Q: The target is a transposase zinc-ribbon domain-containing protein from Rhodospirillaceae: MQMDGSSMIFPSSEALPQSPLPARPKEPHSPERELEQLRWARSRPVCPHCGFRHAYRLEGSQRVRFKCARCRKQYSARRGTVMERSNVPTAGWLTALRLFISAPGAGLPARIERATGVSYKTAWSMVQRMRAAPEDPLILGLRQTTPPPG

The starting design is a 73-residue minibinder: PIILQLDSPNLIATIEDGRLEISDNGDPILVIEPDNVVRLKRRPEGLTESDARRIAEAMGEEDLFIVLMPIIQ

This is the structural model for those sequences.
């Protein structure tokens, strides 16, 4: 009774993203997965354009993007964070953020340079972004999962 | 788990722990994860508006109707 193959004839004006299944997407440890968990407080992605909470997760070659299931605009977990418009890979940023939370004092750019391999100038810029954004969702998220000193 | 026989005889929806899976003859082709991430392998041929309403009701998540309708056409 599968007679209605005609649905495949209709123009699909809104091409829907497709991805492999059933491979479990739970990479045990992935910088992109960690970013997503911090960005949305281990909850659902939220479209920055329309607020809808369902999205297609697009597995790109270097970075994960999301396509809103309602308004169809793409966004990333970096948007609205200190990582926005940065060329530093996600793993490097996560390392820098952890150092910022655990050891925020003088010499932080040098420690980031050593730990991540970015230039000192880049590390300095990352530190300035983090210091300027105490309400950044990644910083807030890491503080909540890191026991406070004392 | 909640198991729904959809309108097409080949399609089964399984709902467990906030995760939706639609399978076609046992082949998973659409998954909505508990964090609302949608993963579509291929369009479920024969999925209907009635199926989408039943799934949204079973999951208690009205917004799933909006997610599923473009997949139906």
């Amino acid at each position: 009774m599968q007679m209605d193959g005609s649905s495949m004839i209709f123009p699909s004006s809104e091409a829907l993203p497709q991805s492999p299944l059933p491979a479990r997407p739970k990479e045990p440890h992935s910088p992109e997965r960690e970013l997503e968990q911090l960005r949305w407080a281990r909850s659902r992605p939220v479209c920055p354009h329309c607020g809808f909470r369902h999205a297609y997760r697009l597995e790109g070659s270097q970075r994960v993007r999301f396509k809103c299931a309602r308004c169809r605009k793409q966004y990333s977990a970096r948007r609205g964070t200190v990582m926005e418009r940065s060329n530093v890979p996600t793993a490097g940023w996560l390392t820098a953020l952890r150092l910022f939370i655990s050891a925020p004092g003088a010499g932080l750019p040098a420690r980031i340079e050593r730990a991540t391999g970015v230039s000192y100038k880049t590390a300095w810029s990352m530190v300035q972004r983090m210091r300027a954004a105490p309400e950044d969702p990644l910083i807030l998220g890491l503080r909540q999962t890191t026991p406070p000193p004392g | 788990p909640i198991i729904l026989q959809l309108d097409s005889p080949n399609l089964i929806a399984t709902i467990e722990d906030g995760r939706l899976e639609i399978s076609d003859n046992g082949d998973p082709i659409l998954v909505i994860e508990p964090d609302n991430v949608v993963r579509l392998k291929r369009r479920p041929e024969g999925l209907t508006e009635s199926d989408a309403r039943r799934i949204a009701e079973a999951m208690g998540e009205e917004d799933l109707f909006i997610v599923l309708m473009p997949i139906i056409q």

How does it sit on the target?

A: Binder strand 5 pairs with the backbone of target Ala55 through Asn36 and Val38, and its Leu40 reaches target Leu16. Binder helix 2 lies against target Phe52 and His54. All structures and outcomes here are computed predictions, not laboratory measurements.

Q: What does Val38→Ile do in strand 5?

A: The valine rests against target Ala55 and Tyr56. Replacing it is predicted to boost binding, so this variant becomes the parent sequence, the basis for further mutations. Isoleucine keeps those contacts and adds target His54, suggesting that its extra carbon fills spare room.

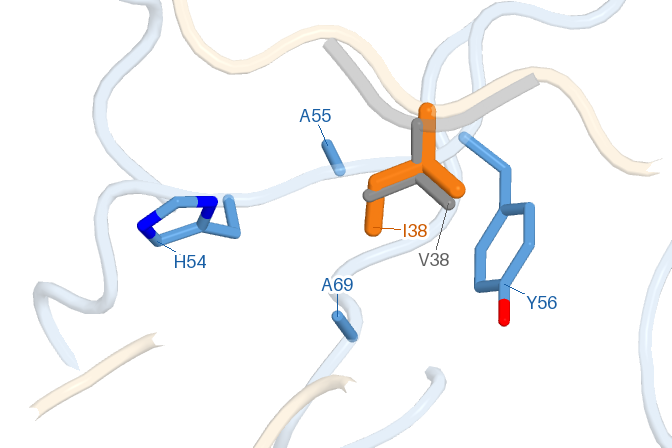
Val38→Ile beside target His54, Ala55 and Tyr56, with the old side chain gray, the new one orange and target residues blue. Here and below, any dashes link polar atoms that lie close in one sampled model; a bond that most other predictions lack is treated as absent in the text.

Q: What about Arg39→Lys together with Lys41→Ile?

A: Both original residues, in strand 5 and the following loop, contact target Leu21. Predicted binding is reduced, and the pair is dropped. Neither replacement holds a steady contact, the binder shifts, and its Val31 and Leu40 lose target Leu21 and Leu16, respectively. Either mutation could be responsible.

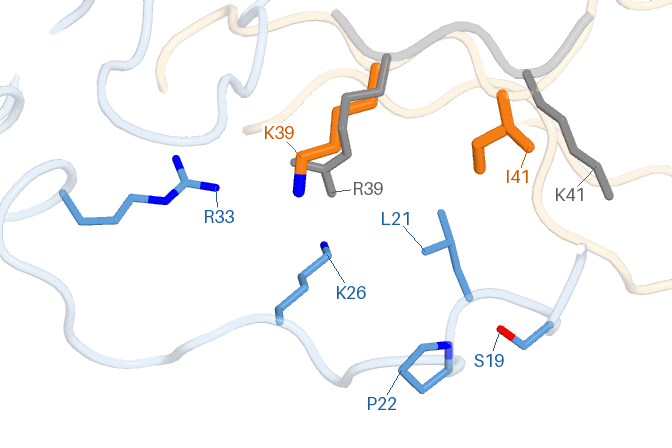
Arg39→Lys and Lys41→Ile near target Leu21 and Arg33.

Q: And Ile66→Val, in helix 2?

A: The isoleucine lies against target Phe52 and Arg70. Predicted binding is essentially unchanged, so the parent sequence stays. Valine reaches both partners, which suggests the missing carbon contributes little.

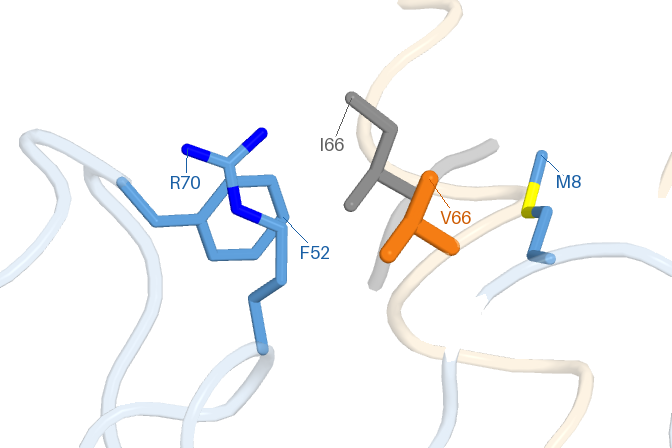
Ile66→Val beside target Phe52 and Arg70.

Q: How does Asp63→Leu fare in the same helix?

A: The aspartate also meets target Phe52. The modelled interaction gets much weaker, and Asp63 stays. The variant cannot be placed reliably, so contacts offer no explanation. Leucine might seem a good neighbor for an aromatic ring, but this position may prefer a small polar group.

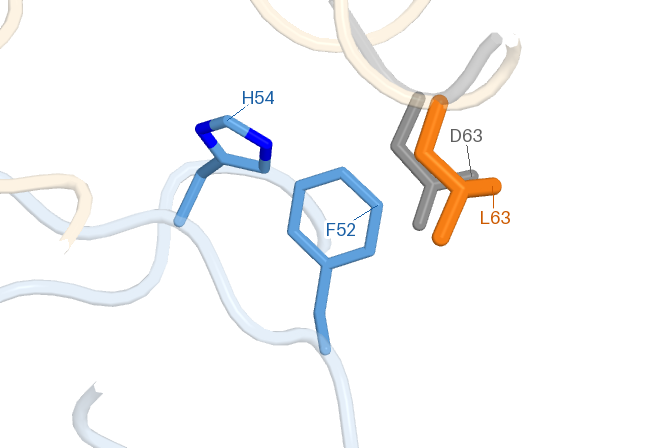
Asp63→Leu overlaid on the parent's pose, near target Phe52 and His54.

Q: Back in strand 5, what happens with Leu40→Arg?

A: The leucine contacts target Leu16 and Gln18 and shares a backbone hydrogen bond with target Ser19. Predicted affinity is far lower, and the mutation is discarded. No dependable binding arrangement emerges; a long, charged side chain may be a poor substitute in this nonpolar contact.

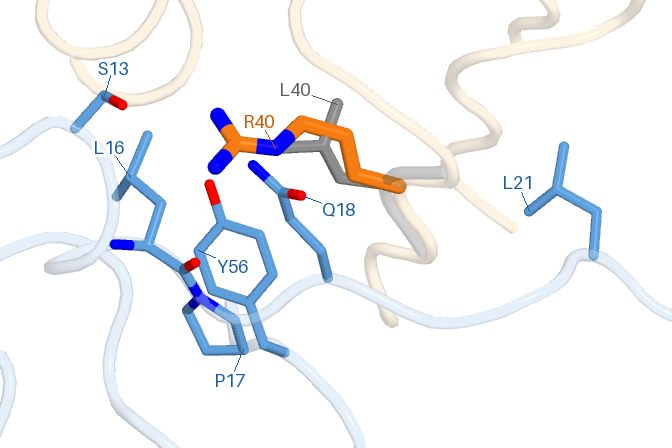
Leu40→Arg overlaid on the parent's pose, near target Leu16 and Gln18.

Q: And Leu40→Ala?

A: This trims the same side chain facing target Leu16 and Gln18. It is predicted to diminish binding sharply, so leucine remains. The binder's placement is again uncertain. Since alanine adds no charge, the two variants together suggest that leucine's nonpolar bulk matters in this parent sequence.

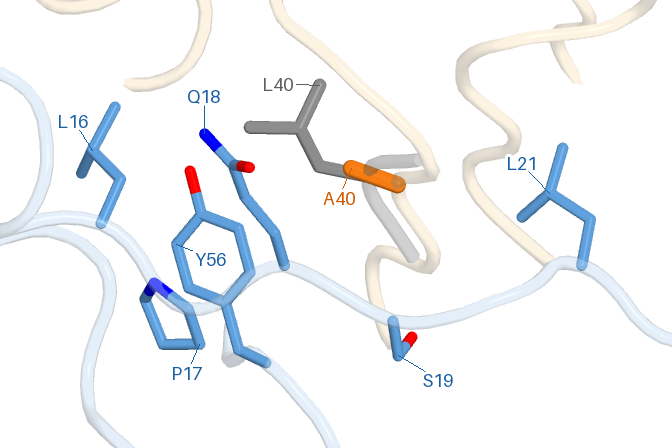
Leu40→Ala overlaid on the parent's pose, near target Leu16, Gln18 and Ser19.

Q: What does Arg43→Asn do?

A: This loop arginine only grazes target Leu16. Predicted affinity is about the same, and the mutation is not kept. Asparagine brushes target Gln18 instead, as might be expected of a position at the fringe of the interface.

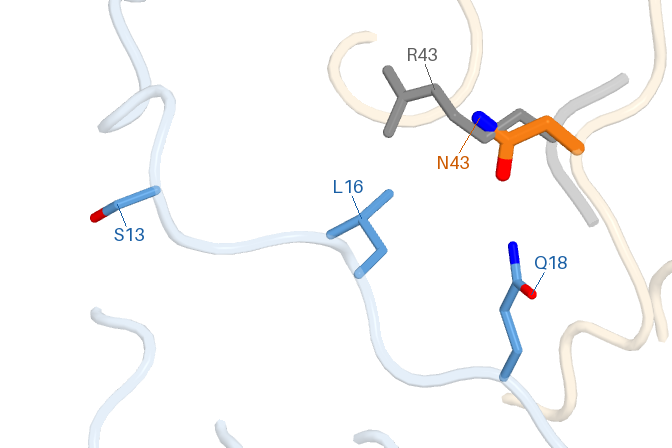
Arg43→Asn near target Leu16 and Gln18.

Q: What about Asn36→Gly, in strand 5?

A: The asparagine contacts target Arg44 and hydrogen-bonds to target His54 and the backbones of Arg53 and Ala55. The modelled interaction gets much stronger, making this variant the parent sequence. Glycine retains only the backbone bond to target Ala55, while binder Pro34 gains a backbone hydrogen bond to target Arg44. Removing the side chain may relieve crowding or allow a more favorable backbone shape, outweighing the lost contacts.

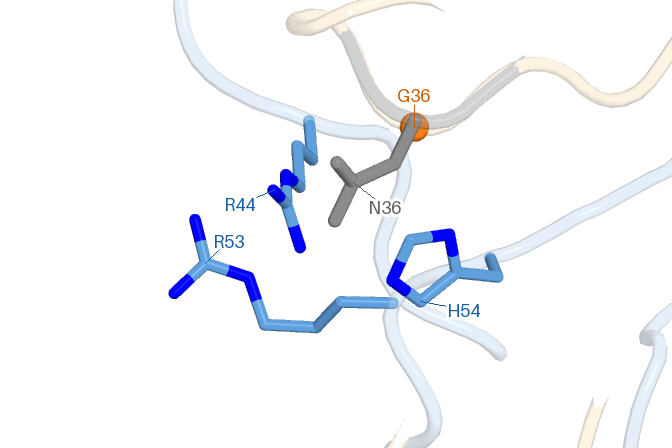
Asn36→Gly beside target Arg44, Arg53 and His54.

Q: How do Ile29→Val and Asp63→Thr fare together?

A: Binder Ile29, in strand 4, skims target Leu21, while binder Asp63 meets target Phe52. Predicted binding hardly changes, and neither mutation is carried forward. Both contacts persist, and the backbone of binder Gly36 gains a hydrogen bond to target His54. Tolerance of threonine fits a preference for small polar residues at 63, though the mutation is not tested alone.

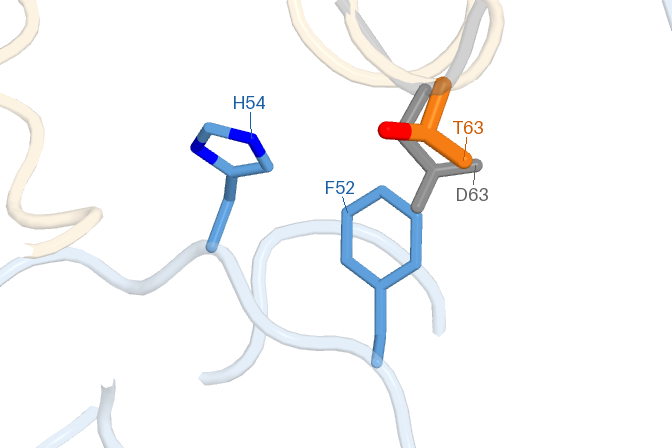
Asp63→Thr near target Phe52 and His54, with the parent overlaid on the new pose.

Q: And Arg39→Asp with Lys41→Gln?

A: Both original residues touch target Leu21, and the arginine is close to the like charges of target Arg33 and Arg57. Predicted affinity is lower, so the parent sequence stands. Neither new residue makes a lasting contact. The binder moves, its Val31 leaving target Leu21 and its Leu40 leaving target Leu16 and Gln18. Lost packing may outweigh any relief of charge repulsion.

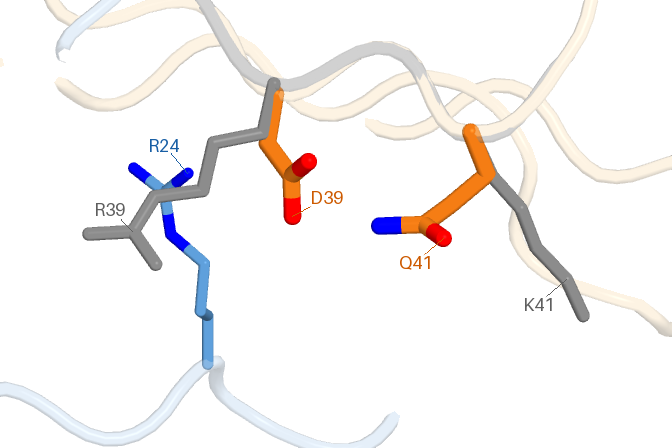
Arg39→Asp and Lys41→Gln with target Arg24, the parent overlaid on the new pose.

Q: What happens with Ile38→Glu?

A: The isoleucine nestles against target His54, Ala55 and Tyr56. Predicted binding is greatly reduced, and isoleucine stays. The complex is too uncertain to read contacts from, but burying a charge where the strands pair would probably be costly.

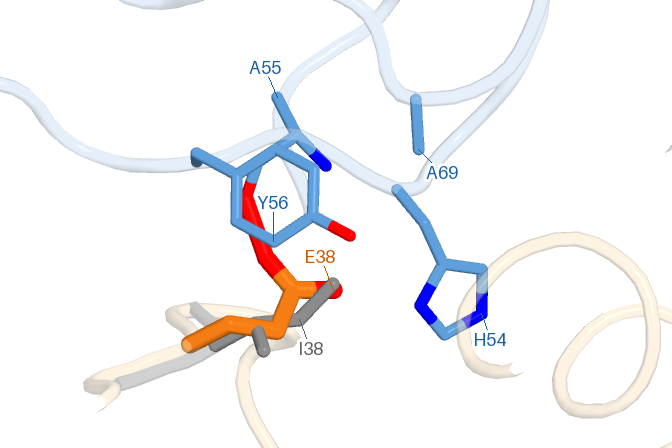
Ile38→Glu beside target His54, Ala55 and Tyr56.

Q: What about Asp35→Pro, in the loop before strand 5?

A: The aspartate makes only glancing contact with target Arg33, Arg44 and Pro45. The mutation is predicted to diminish binding severely and is dropped. Proline settles against target Ser43 and Arg44, but binder Pro34 loses its hydrogen bond to that arginine. A second consecutive proline may constrain the loop unfavorably, and it also removes a negative charge near target arginines.

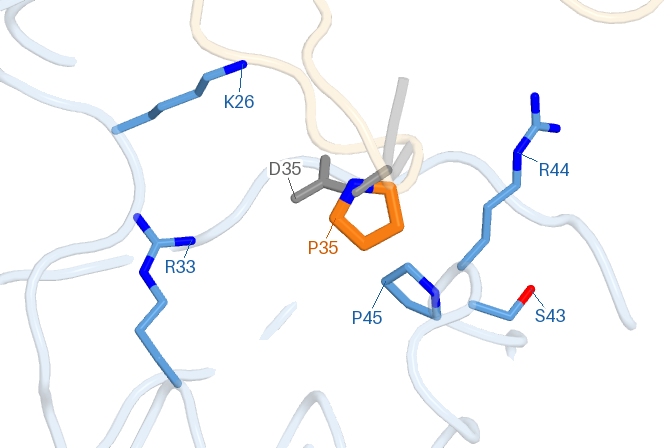
Asp35→Pro near target Arg33, Ser43, Arg44 and Pro45.

Q: And Ile38→Trp?

A: This replaces the side chain facing target His54, Ala55 and Tyr56 with a large ring. Predicted affinity is much lower, leaving the parent sequence in place. The binder finds no reliable position, plausibly because tryptophan is too big. The site seems to suit a medium-sized nonpolar residue.

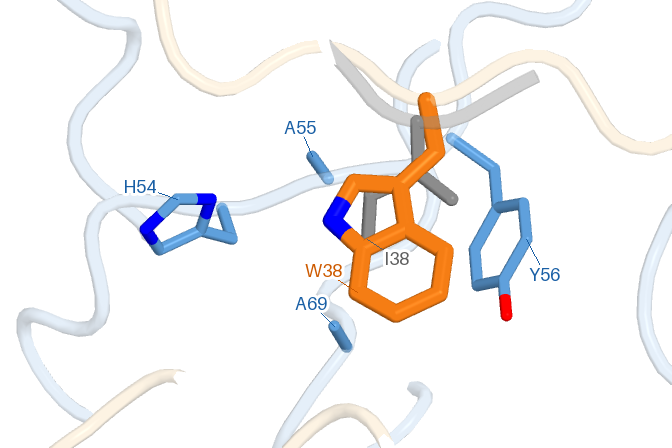
Ile38→Trp overlaid on the parent's pose, near target His54, Ala55 and Tyr56.

Q: What do Gly36→Trp and Val67→Thr do together?

A: The glycine bonds to the backbone of target Ala55, and the valine, in helix 2, contacts target Phe52 and His54. The modelled interaction gets far weaker, and both mutations are discarded. No trustworthy arrangement is predicted. Tryptophan could crowd the paired strands and threonine could disturb nonpolar packing, but their effects cannot be separated.

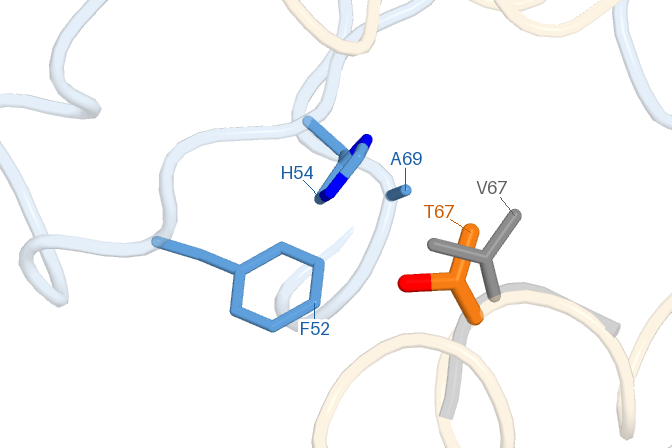
Val67→Thr overlaid on the parent's pose, near target Phe52 and His54.

Q: How does Arg39→Gln fare alone?

A: The arginine lies against target Leu21, near target Arg33 and Arg57. Predicted binding is about unchanged, and arginine is retained. Glutamine only brushes target Leu21 and Pro22, so a positive charge seems dispensable here. That hints that losing binder Lys41 hurts the earlier paired variants, although they carry different residues at 39.

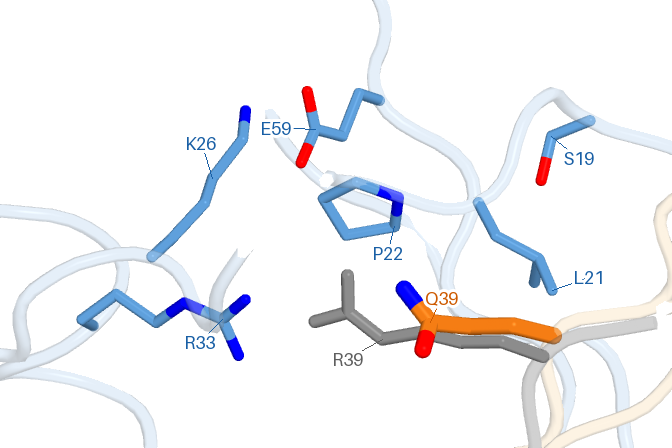
Arg39→Gln near target Leu21, Pro22 and Arg33.

Q: What about Val37→Ile with Pro70→Arg?

A: The valine, in strand 5, contacts target Arg57; the proline, in helix 2, lightly touches target Leu16 and Arg72. Predicted binding is improved, and this variant becomes the parent sequence. Isoleucine adds target Pro45 and Phe66, while the new arginine hydrogen-bonds to the backbone of target Arg70 despite the like charge of target Arg72. The binder shifts, taking its Arg39 away from target Arg33 and Arg57 and its Leu40 off target Gln18. The wider packing, the new bond or both may explain the gain.

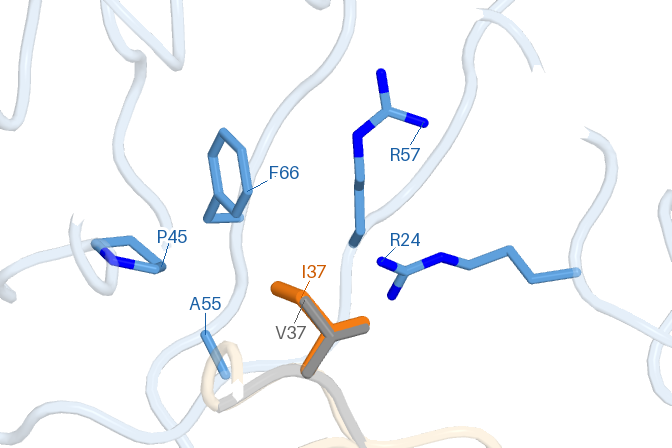
Val37→Ile near target Pro45, Arg57 and Phe66, with the previous parent overlaid on the new pose.

Q: And Glu21→Gln, in strand 3?

A: This binder glutamate has no consistent partner on the target. The modelled interaction stays about as strong, so the mutation is left out. Glutamine reaches target Leu21 as the binder shifts, but the added contact apparently brings no net benefit.

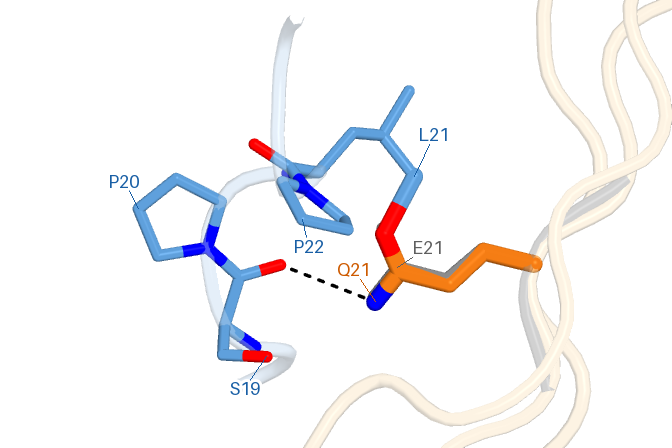
Binder Glu21→Gln near target Pro20, Leu21 and Pro22, with the parent overlaid on the new pose.

Q: What does Val67→Leu do?

A: The valine sits against target Phe52 and His54. Predicted affinity is similar, and valine stays. Leucine additionally reaches target Ala69, but the binder moves and its Leu64 loses target His54, so gain and loss may cancel.

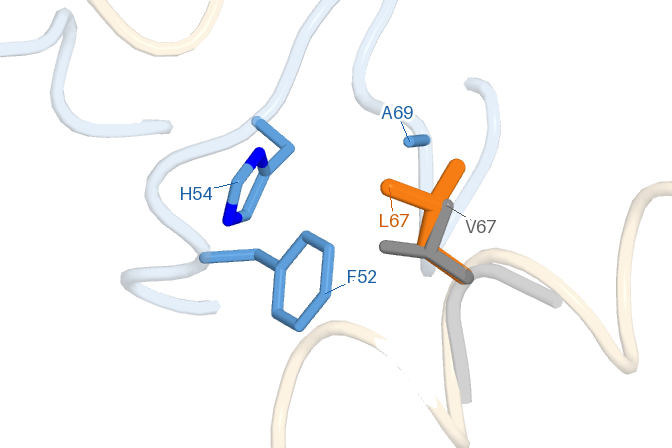
Val67→Leu beside target Phe52, His54 and Ala69.

Q: Which design comes out best overall?

A: The one carrying Asn36→Gly, Val37→Ile, Val38→Ile and Pro70→Arg. Its predicted affinity is far higher than the starting design's, and its interface is modelled with confidence.

Its sequence is: PIILQLDSPNLIATIEDGRLEISDNGDPILVIEPDGIIRLKRRPEGLTESDARRIAEAMGEEDLFIVLMRIIQ

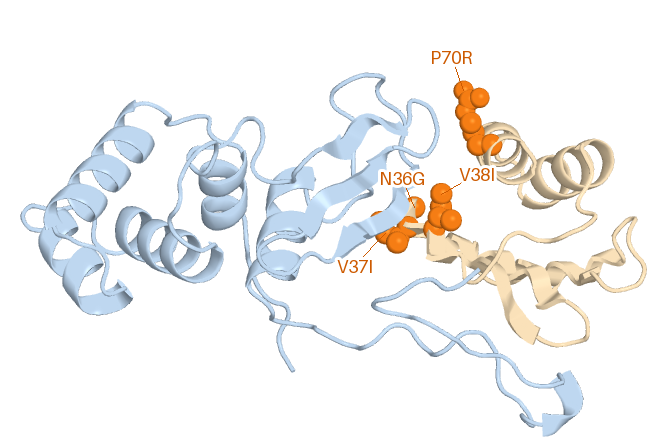
The final complex, with the target pale blue, the binder pale orange and side chains that differ from the start as orange spheres.

Q: What does this target want from a binder?

A: The predictions favor a strand paired with the backbone of target Ala55, with glycine at binder position 36 and isoleucine at 38, against target His54 and Tyr56. They also favor binder Ile37, reaching target Pro45 and Phe66, and binder Arg70, bonding to the target backbone, though these two are supported only as a pair.

Helix 2 covers target Phe52 and His54, apparently suited by moderate nonpolar side chains at 66 and 67 and a small polar one at 63. Binder Leu40 is worth keeping, although its early contacts are not evident in the final interface, and probably so is Lys41, against target Leu21. Binder positions 21, 39 and 43 tolerate the single polar substitutions tried.

The predictions argue against glutamate or tryptophan at 38, proline at 35, leucine at 63, and arginine or alanine at 40. They also disfavor both paired replacements at 39 and 41, and tryptophan at 36 combined with threonine at 67.